# Redesigning a nanobody against a biofilm growth-associated repressor

The target is the biofilm growth-associated repressor from Kiritimatiellales; the chain shown may be one domain of it. The binder is a nanobody of 125 residues. Structures and binding changes here are all computed, and no measurement has confirmed them.

Target sequence: MLIPMATKQTECALDKMAPEFVGQAADMLRLLAHPARLRIVDALNSMGELSVHAITEHLDIAQAATSQHLNQMRRVGLVKAERRGKEVWYSIADARPIALLNCLCNCCERNE

Starting design: QVQLVESGGGLVQTGGSLRLSCAASGRTSNIYGMGWFRQAPGKEREFVSSISKMLGLTFYANSVKGRFTISRDNAKNTVYLQMNSLKAEDTAVYYCAARVLVLDSAGNYYIDTYWGQGTQVTVSS

Structure prediction before any mutation:
């Protein structure tokens, strides 16, 4: 039985992915399999955008290490950077891997 | 899609405390963070505090650090703002905000911000 859930409820990203896009999403998820990068994503999802300094304050690691993570995430298109005066600000550039993680999290949360 | 209802505002004396609540309803599984902004008369809306969904990371504006505490009850989809040591400058309308994952009609995912109606906090001497 097909249930027309796409317009009324939380959508699972897997239902909408072409096979070649799944490979791209898998590469981004592999990059996200790191505690610091998950914290960065969680912070950016919550705040929308943050300076490198603000991100670093929440990671409890050196700013150089934070910048290395952000650069790797930028290179794969997960985040984007914008210089604003003396600081560089980051935001999520591609929400598709995050939508995939949301699908997995929602499946786990159904153990209520 | 997501509705936010604030409560707990009111009149309080300088040095006093208030606790604001924001209950989310609707498609709450797509919420990635909740928080508070405030707007005093004649001023722009400013960030106060937020808490993230996955790890519970908390963020505070410098003007409220040490005095305000954000917390959440995930079972109730509710966030709280405990406001202590209130000052006249804290007088404002406080708005709940939620960061929500949205899928648009073109199939694009993005994160958008949803707002509550606001609750008045007035701090008098």
């Amino acid at each position: 039985m097909l249930i027309p859930m796409a317009t009324k409820q939380t959508e699972c990203a897997l239902d909408k992915m072409a096979p070649e896009f799944v490979g791209q999403a898998a590469d981004m998820l592999r990059l996200l399999a790191h505690p610091a990068r998950l914290r960065i994503v969680d912070a950016l999802n919550s705040m929308g955008e943050l300076s490198v300094h603000a991100i670093t304050e929440h990671l409890d690691i050196a700013q150089a290490a934070t910048s290395q993570h952000l650069n790797q995430m930028r290179r794969v298109g997960l985040v984007k950077a914008e210089r604003r005066g003396k600081e560089v600000w980051y935001s999520i550039a591609d929400a598709r891997p995050i939508a995939l993680l949301n699908c997995l999290c929602n499946c786990c949360e159904r153990n209520e | 899609q997501v509705q936010l209802v604030e409560s707990g505002g009111g009149l309080v004396q300088t040095g006093g405390s208030l606790r604001l609540s924001c209950a989310a309803s609707g498609r709450t599984s797509n919420i990635y963070g909740m928080g508070w902004f405030r707007q005093a008369p004649g001023k722009e809306r400013e960030f106060v505090s937020s808490i993230s969904k996955m790890l519970g990371l908390t963020f505070y504006a410098n003007s409220v650090k040490g005095r305000f505490t954000i917390s959440r009850d995930n079972a109730k989809n509710t966030v709280y703002l405990q406001m202590n040591s209130l000052k006249a400058e804290d007088t404002a309308v406080y708005y709940c905000a939620a960061r929500v994952l949205v899928l648009d009609s073109a199939g694009n995912y993005y994160i958008d911000t949803y707002w509550g109606q606001g609750t008045q906090v007035t701090v008098s001497s």

Residues are numbered sequentially along each chain. The binder reaches the target with its three variable loops, CDR1, CDR2 and CDR3, plus one framework residue, Phe47, which rests on the target's Met47. The target's side of the interface is mostly helical.

In CDR1, the binder's Tyr32 lies against the target's Asn45, Ile98 and Asn102. In CDR2, Ser52, Met54 and Leu55 gather around the target's Asp42, Leu57 touches Asp42 and Ala43, and Phe59 sits among Ala43, Met47 and His58. In CDR3, Arg99 hydrogen-bonds to the backbone of the target's Asn45, Leu101 meets Ala99 and Asn102, and Tyr109 covers Ala13, Ala95 and Ala99.

Each candidate below is built on the best design so far and compared with it.

## Glycine 33 to asparagine

Weaker or stronger: the binder with glycine 33 to asparagine, in CDR1?

Result: Weaker, by a large predicted margin, so the starting design remains the best so far. Gly33 only grazes the target's Ser46. With asparagine there, the model finds no trustworthy placement of the binder. Asparagine brings a side chain where glycine has none, and the likely problem is lack of room.

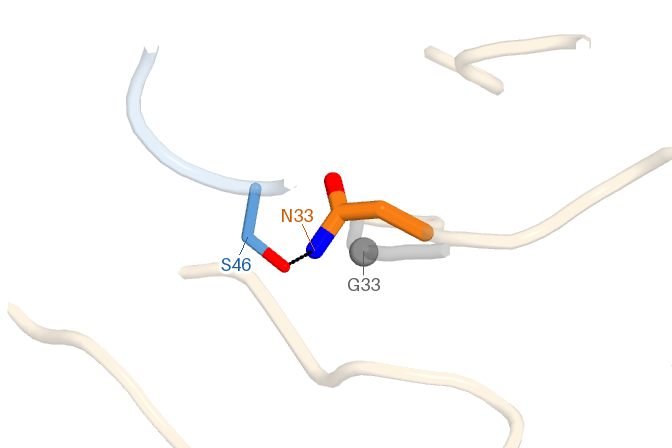
Glycine 33 to asparagine, with the old side chain in gray, the new one in orange and the target's Ser46 in blue. The close-ups each come from a single predicted structure, whose polar contacts are dashed; the text goes by what most predictions agree on, which may be fewer bonds.

## Arginine 27 to proline

Is the arginine 27 to proline variant, changed in CDR1, a stronger binder?

Result: No, it is predicted to bind about as well, and the mutation is not carried forward. Neither Arg27 nor Pro27 holds a lasting contact with the target, which fits the flat outcome. The binder's Tyr32 gains a hydrogen bond to the backbone of the target's Ile98, with no visible benefit.

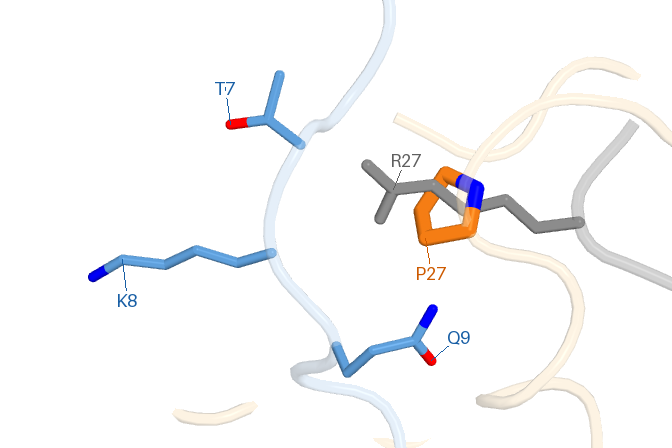
Arginine 27 to proline, with the target's Thr7, Lys8 and Gln9.

## Methionine 54 to asparagine with phenylalanine 59 to aspartate

Rate methionine 54 to asparagine plus phenylalanine 59 to aspartate, both in CDR2, as positive, negative, or null for affinity.

Result: Negative, most likely, and strongly so; the best design so far is unchanged. Met54 touches the target's Asp42 and bonds to it through its backbone, while Phe59 covers Ala43, Met47 and His58. The predicted pose is lost with both mutations in place. Polar or charged groups probably suit the greasy parts of this surface poorly, but the pair cannot show which mutation does the harm.

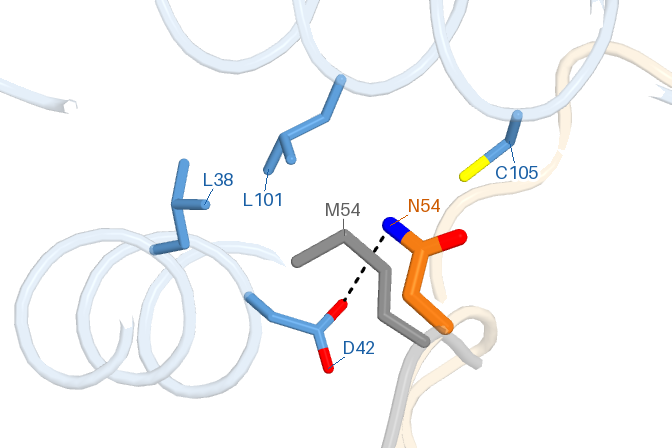
Methionine 54 to asparagine, with the target's Leu38, Asp42, Leu101 and Cys105.

## Lysine 53 to proline with leucine 57 to phenylalanine

Weaker or stronger: the binder with lysine 53 to proline and leucine 57 to phenylalanine, both in CDR2?

Result: Weaker, with a large predicted loss, and neither mutation is kept. Lys53 brushes the target's Asp42, Asn106 and Glu109, and Leu57 lies on Asp42 and Ala43. No dependable pose emerges for the double variant. Proline removes a positive charge near two acidic residues, which may matter, but the bulkier residue at 57 could equally be at fault.

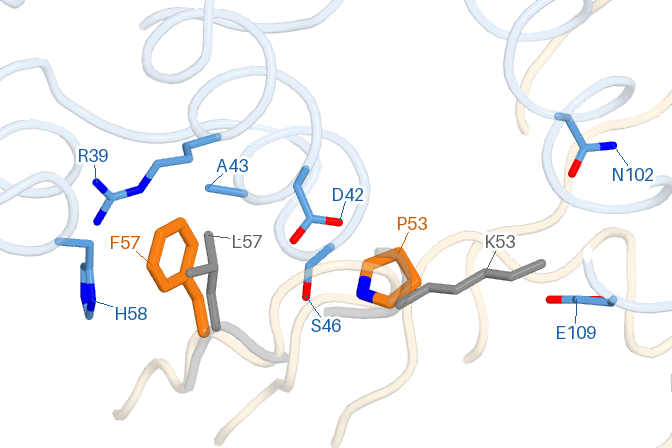
Leucine 57 to phenylalanine and lysine 53 to proline, with target residues including Arg39, Asp42, Ala43 and Glu109.

## Leucine 55 to phenylalanine

Is the leucine 55 to phenylalanine variant, changed in CDR2, a stronger binder?

Result: Yes, stronger, by prediction, and it becomes the best design so far. Leu55 touches the target's Arg39 and Asp42 and bonds to Asp42 through its backbone. Phe55 keeps all of this and adds Leu38. The larger hydrophobic side chain probably helps by reaching that leucine. Nearby, Lys53 gains a backbone hydrogen bond to Asp42, and Leu57 trades Asp42 for His58.

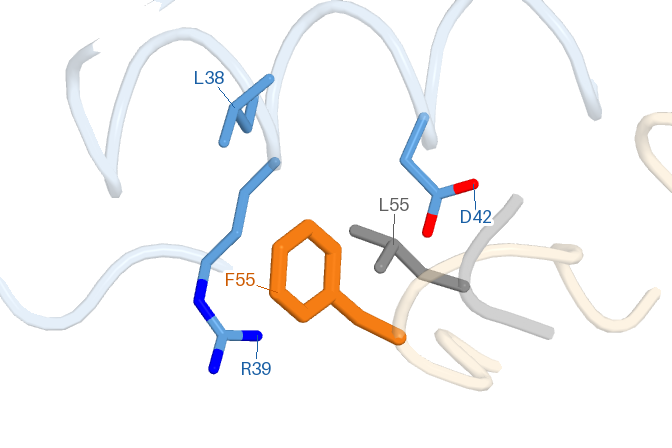
Leucine 55 to phenylalanine, with the target's Leu38, Arg39 and Asp42.

## Serine 52 to histidine

Rate serine 52 to histidine, in CDR2, as positive, negative, or null for affinity.

Result: Negative, most likely, with a large predicted drop; the design with Phe55 stays in front. Ser52 hydrogen-bonds to the target's Asp42 and sits against it. Once histidine replaces it, the model no longer places the binder reliably. Histidine is much bulkier than serine, so crowding is a plausible cause.

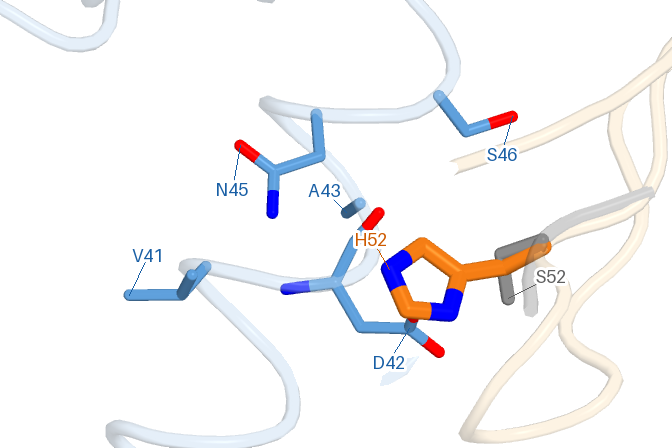
Serine 52 to histidine, the variant laid onto the earlier design's pose, with target residues including Asp42, Ala43 and Asn45.

## Asparagine 30 to lysine with serine 105 to glycine

Weaker or stronger: the binder with asparagine 30 to lysine in CDR1 and serine 105 to glycine in CDR3?

Result: Neither; predicted binding is about the same, and the best design so far stands. Lys30 keeps the hydrogen bond that Asn30 makes to the target's Asn102. Position 105 has no lasting contact before or after. Ser29 gains a backbone hydrogen bond to Asn102 and Arg99 now touches Asn45, yet neither lifts the prediction.

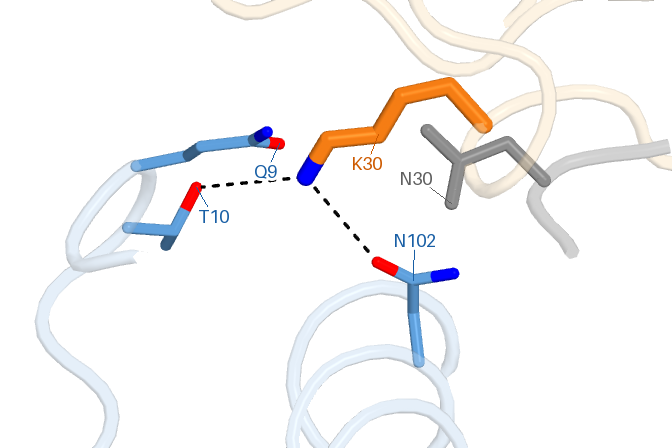
Asparagine 30 to lysine, with the target's Gln9, Thr10 and Asn102.

## Serine 50 to threonine with leucine 101 to methionine

Is the variant with serine 50 to threonine in CDR2 and leucine 101 to methionine in CDR3 a stronger binder?

Result: No, it is expected to bind about as well, so nothing is carried forward. Thr50 keeps the hydrogen bond to the target's Ser46 and also touches Ser46 and Met47. Met101 holds on to Ala99, gives up Asn102, and picks up Ala95 and Ile98. Both swaps are conservative, which may be why little changes.

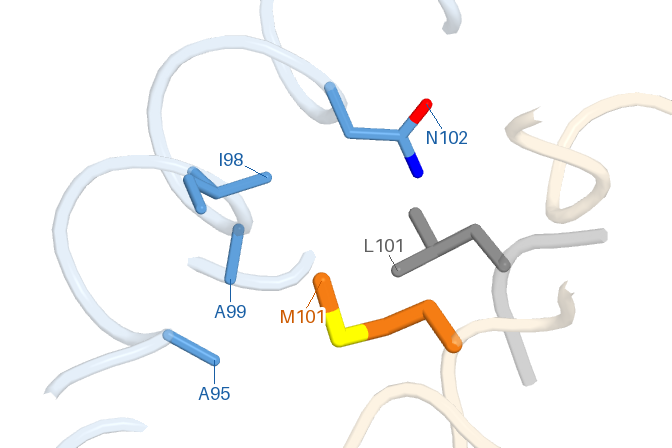
Leucine 101 to methionine, with the target's Ala95, Ile98, Ala99 and Asn102.

## Phenylalanine 59 to leucine

Rate phenylalanine 59 to leucine, in CDR2, as positive, negative, or null for affinity.

Result: Negative, most likely, and by a large margin; Phe59 stays. It covers the target's Ala43, Met47, Leu50 and His58. Leu59 keeps all but Ala43. Elsewhere, Ser50 loses its hydrogen bond to Ser46 and Leu57 leaves His58, while Arg99 gains contact with Asn45. Leucine is hydrophobic too, so the loss probably reflects its smaller, non-aromatic side chain.

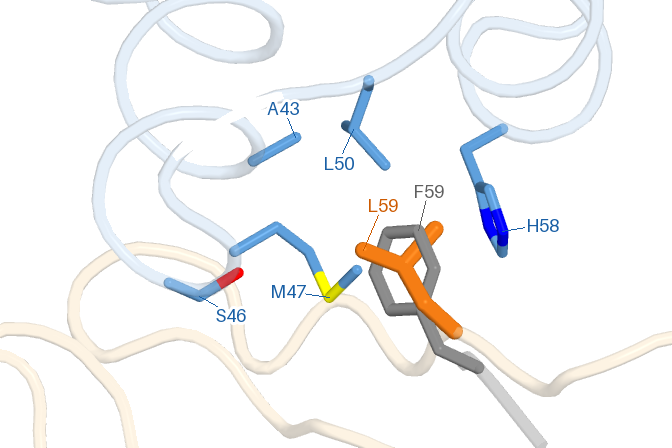
Phenylalanine 59 to leucine, with target residues including Ala43, Met47, Leu50 and His58.

## Arginine 99 to methionine

Weaker or stronger: the binder with arginine 99 to methionine, in CDR3?

Result: Weaker, according to the prediction, and the best design so far keeps its arginine. The side chain of Arg99 hydrogen-bonds to the backbone of the target's Asn45 and rests on Ser46. Met99 still rests on Ser46 but cannot replace that hydrogen bond, a likely part of the cost. Ser50 also loses its hydrogen bond to Ser46.

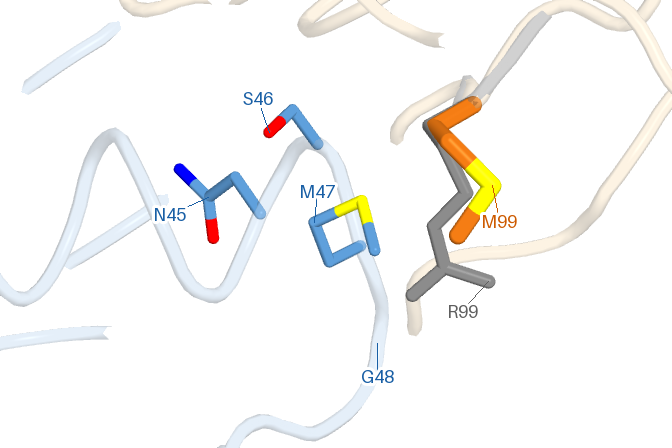
Arginine 99 to methionine, the old binder laid onto the new pose, with the target's Asn45, Ser46, Met47 and Gly48.

## Tyrosine 32 to leucine with leucine 57 to isoleucine

Is the variant with tyrosine 32 to leucine in CDR1 and leucine 57 to isoleucine in CDR2 a stronger binder?

Result: Yes, stronger, in the model's estimate, and both mutations join the best design so far. Leu32 keeps the target's Asn45 and Ile98 and adds Asn102. Ile57 exchanges Ala43 and His58 for Arg39. Ser29 gains backbone hydrogen bonds to Asn102 and Asn106, and Lys53 gains one to Asn106 while losing its backbone bond to Asp42. The hydrogen bonds from Asn30 to Asn102 and from Ser50 to Ser46 also disappear. A hydrophobic leucine plausibly suits Ile98, but the pair does not reveal how the gain is shared.

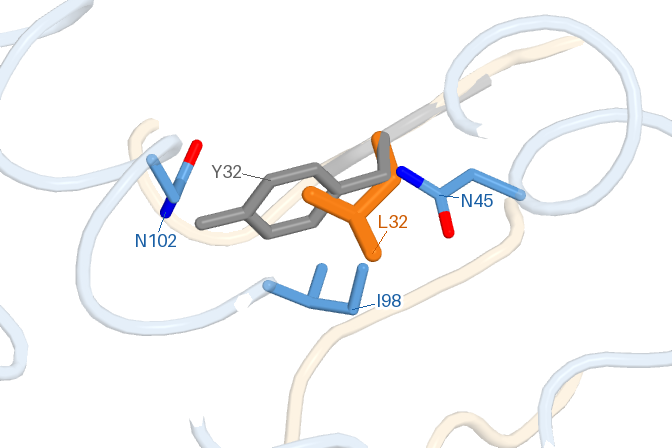
Tyrosine 32 to leucine, the old binder laid onto the new pose, with the target's Asn45, Ile98 and Asn102.

## Phenylalanine 55 to leucine

Rate phenylalanine 55 to leucine, in CDR2, as positive, negative, or null for affinity.

Result: Null, most likely; the best design so far keeps Phe55. Leu55 retains the target's Arg39 and Asp42, including the backbone hydrogen bond, but lets go of Leu38. The binder's Met54 now touches Leu38 instead, which may compensate. In this setting, phenylalanine shows no clear predicted advantage over leucine.

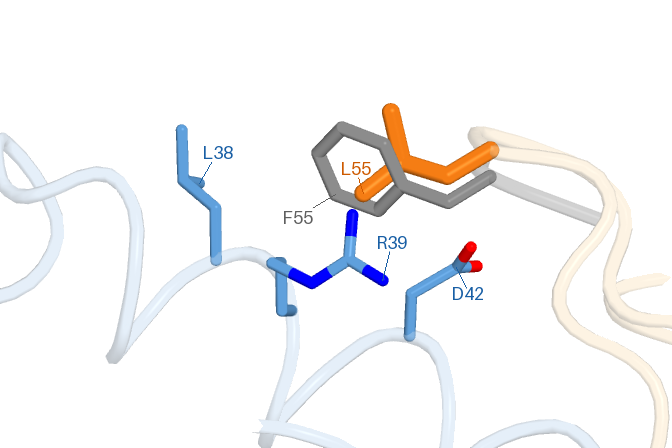
Phenylalanine 55 to leucine, with the target's Leu38, Arg39 and Asp42.

## Leucine 32 to phenylalanine with phenylalanine 59 to asparagine

Weaker or stronger: the binder with leucine 32 to phenylalanine in CDR1 and phenylalanine 59 to asparagine in CDR2?

Result: Weaker, by a wide predicted margin, and neither mutation is adopted. Phe32 keeps the same three target residues, Asn45, Ile98 and Asn102. Asn59 holds Met47 and hydrogen-bonds to His58, but abandons Ala43 and Leu50. In CDR3, Tyr109 loses Arg96 and Ile111 loses Ile92. Position 59 is the likelier culprit, since a polar side chain replaces an aromatic one there, though the pair leaves this unproven.

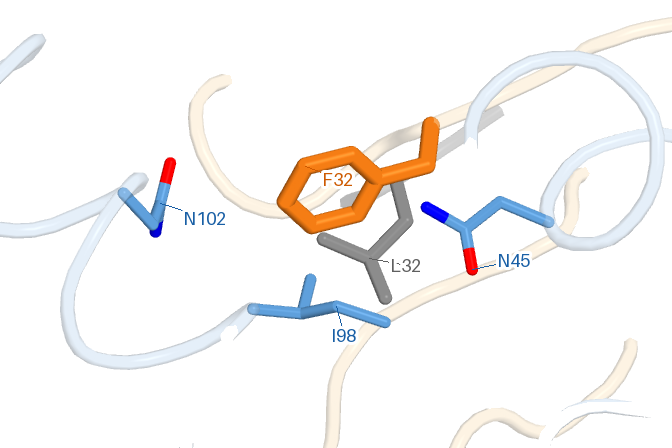
Leucine 32 to phenylalanine, with the target's Asn45, Ile98 and Asn102.

## Methionine 54 to leucine

Is the methionine 54 to leucine variant, changed in CDR2, a stronger binder?

Result: No, its predicted binding is about equal, and methionine remains. Leu54 keeps both the backbone hydrogen bond and the contact to the target's Asp42, and trades the target's Cys105 for the target's Leu101. One hydrophobic side chain stands in for another of similar size, consistent with a flat result.

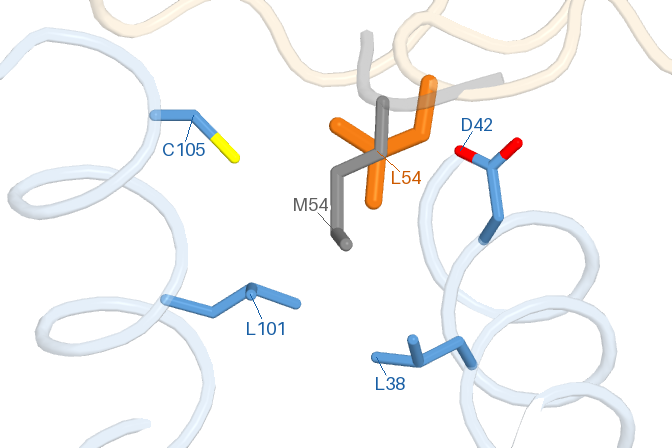
Methionine 54 to leucine, with the target's Leu38, Asp42, Leu101 and Cys105.

## Arginine 27 to tyrosine with serine 29 to asparagine

Rate arginine 27 to tyrosine plus serine 29 to asparagine, both in CDR1, as positive, negative, or null for affinity.

Result: Null, most likely, so the best design so far is untouched. Arg27 merely skims the target's Glu11, and Tyr27 has no lasting contact. Asn29 keeps the backbone hydrogen bonds to Asn102 and Asn106 and adds side-by-side contact with Asn106. That extra contact brings no predicted gain.

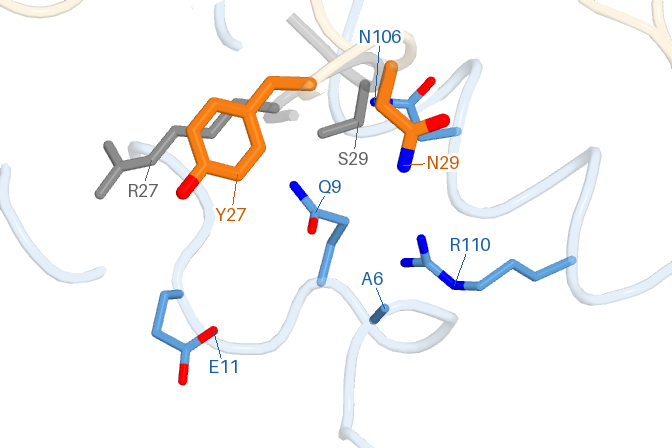
Serine 29 to asparagine and arginine 27 to tyrosine, with target residues including Gln9, Glu11 and Asn106.

## Serine 29 to arginine with phenylalanine 55 to leucine

Weaker or stronger: the binder with serine 29 to arginine in CDR1 and phenylalanine 55 to leucine in CDR2?

Result: Neither, as far as the prediction can tell, and both original residues stay. Arg29 preserves the backbone hydrogen bonds to the target's Asn102 and Asn106 and also touches Asn106. Leu55 again gives up Leu38 while Met54 picks it up. The main contacts survive, which fits the unchanged outcome.

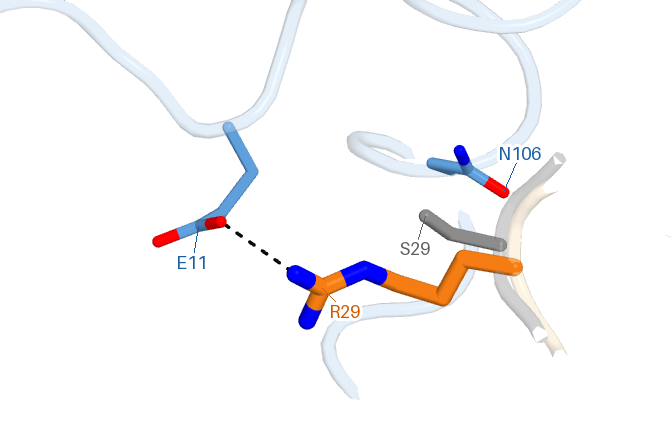
Serine 29 to arginine, with the target's Glu11 and Asn106.

## Tyrosine 110 to glutamate

Is the tyrosine 110 to glutamate variant, changed in CDR3, a stronger binder?

Result: No, it is predicted to bind about as well, and Tyr110 is retained. Both tyrosine and glutamate only skirt the target's Ala95. The neighboring Tyr109 loses its contact with Met17, at no evident cost. A side chain this marginal to the interface probably has little influence.

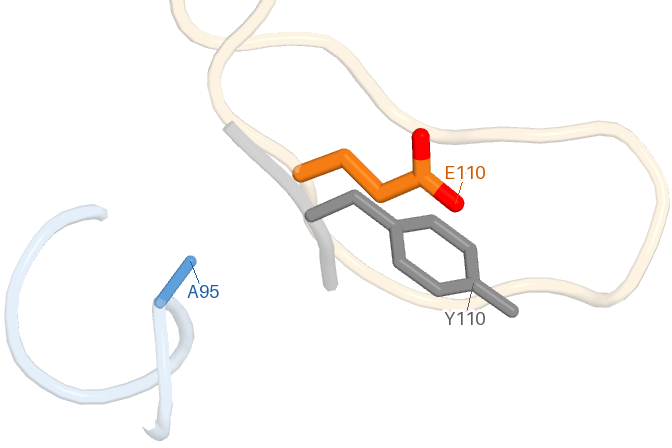
Tyrosine 110 to glutamate, with the target's Ala95.

## Leucine 32 to valine with isoleucine 57 to tryptophan

Rate leucine 32 to valine in CDR1 plus isoleucine 57 to tryptophan in CDR2 as positive, negative, or null for affinity.

Result: Negative, most likely, and the best design so far holds. Val32 keeps the target's Asn45 but loses Ile98 and Asn102, as might be expected of a shorter side chain. Trp57 keeps Arg39 and adds Asp42, Ala43 and His58. Ser50 and Lys53 regain hydrogen bonds to Ser46 and Asp42, and Ile111 swaps Ile92 for Asn45. More contacts at 57 do not rescue the candidate, and the two mutations' effects cannot be separated.

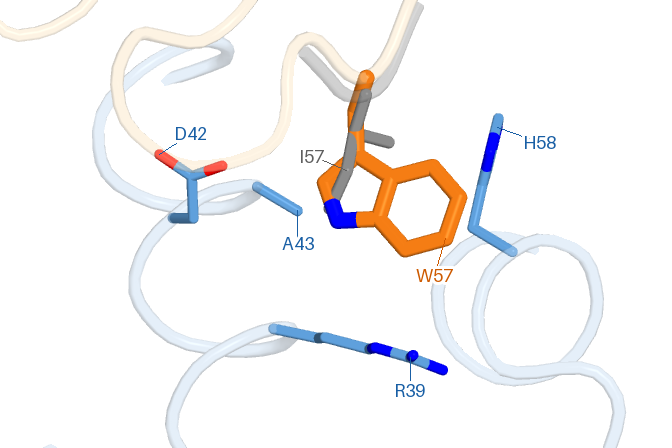
Isoleucine 57 to tryptophan, with the target's Arg39, Asp42, Ala43 and His58.

## Tyrosine 110 to alanine

Weaker or stronger: the binder with tyrosine 110 to alanine, in CDR3?

Result: Neither; the predicted difference is negligible, and the mutation is not taken up. Ala110 grazes the target's Ala95 just as Tyr110 does, and Tyr109 again loses Met17. Removing most of the side chain changes little, which suggests that it contributes little.

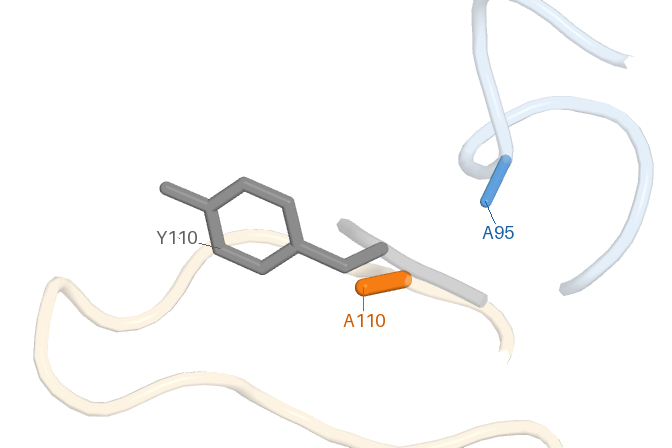
Tyrosine 110 to alanine, with the target's Ala95.

## The best design overall

The overall best carries leucine 55 to phenylalanine, tyrosine 32 to leucine and leucine 57 to isoleucine. It is predicted to bind far better than the starting design, with a confidently modelled interface.

Final design: QVQLVESGGGLVQTGGSLRLSCAASGRTSNILGMGWFRQAPGKEREFVSSISKMFGITFYANSVKGRFTISRDNAKNTVYLQMNSLKAEDTAVYYCAARVLVLDSAGNYYIDTYWGQGTQVTVSS

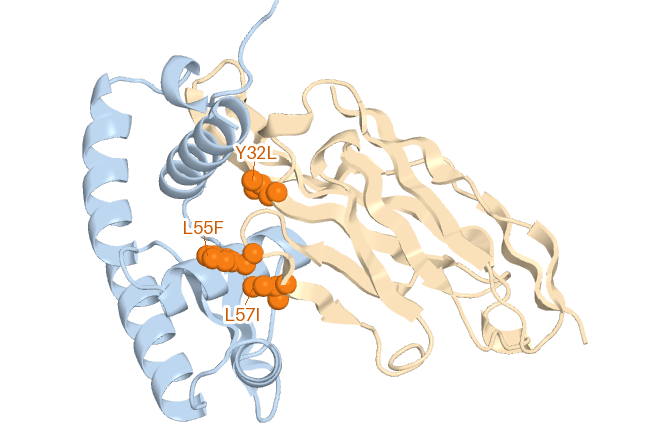
The whole final complex, with the target in pale blue, the binder in pale orange and the side chains that differ from the start as orange spheres.

## What this target wants from a binder

The predictions favor a CDR2 that closes around the target's Asp42 and the hydrophobic residues near it. Position 59 most clearly wants phenylalanine: leucine alone is predicted to be far worse, and the pairs containing aspartate or asparagine there also fail badly. Position 52 favors small, polar serine over histidine. Positions 54 and 55 accept hydrophobic side chains, methionine or leucine at 54 and phenylalanine or leucine at 55. Phenylalanine's advantage at 55 appears in the starting background but not in the later one.

In CDR1, glycine suits position 33, where asparagine is predicted to be very costly. Leucine at 32 looks favorable beside Ile98, and isoleucine at 57 comes with it, but every test of these two positions involves paired mutations, so their separate worth is open. In CDR3, Arg99 earns its place with a hydrogen bond that methionine cannot make. Tyr109 touches several target residues but is never itself changed.

Positions 27 and 110 tolerate very different side chains and offer little leverage. Those to avoid are polar or shortened replacements at 59, bulk at 52 and any side chain as large as asparagine at 33. Added contacts alone are a poor guide, since several candidates gain them without any predicted improvement.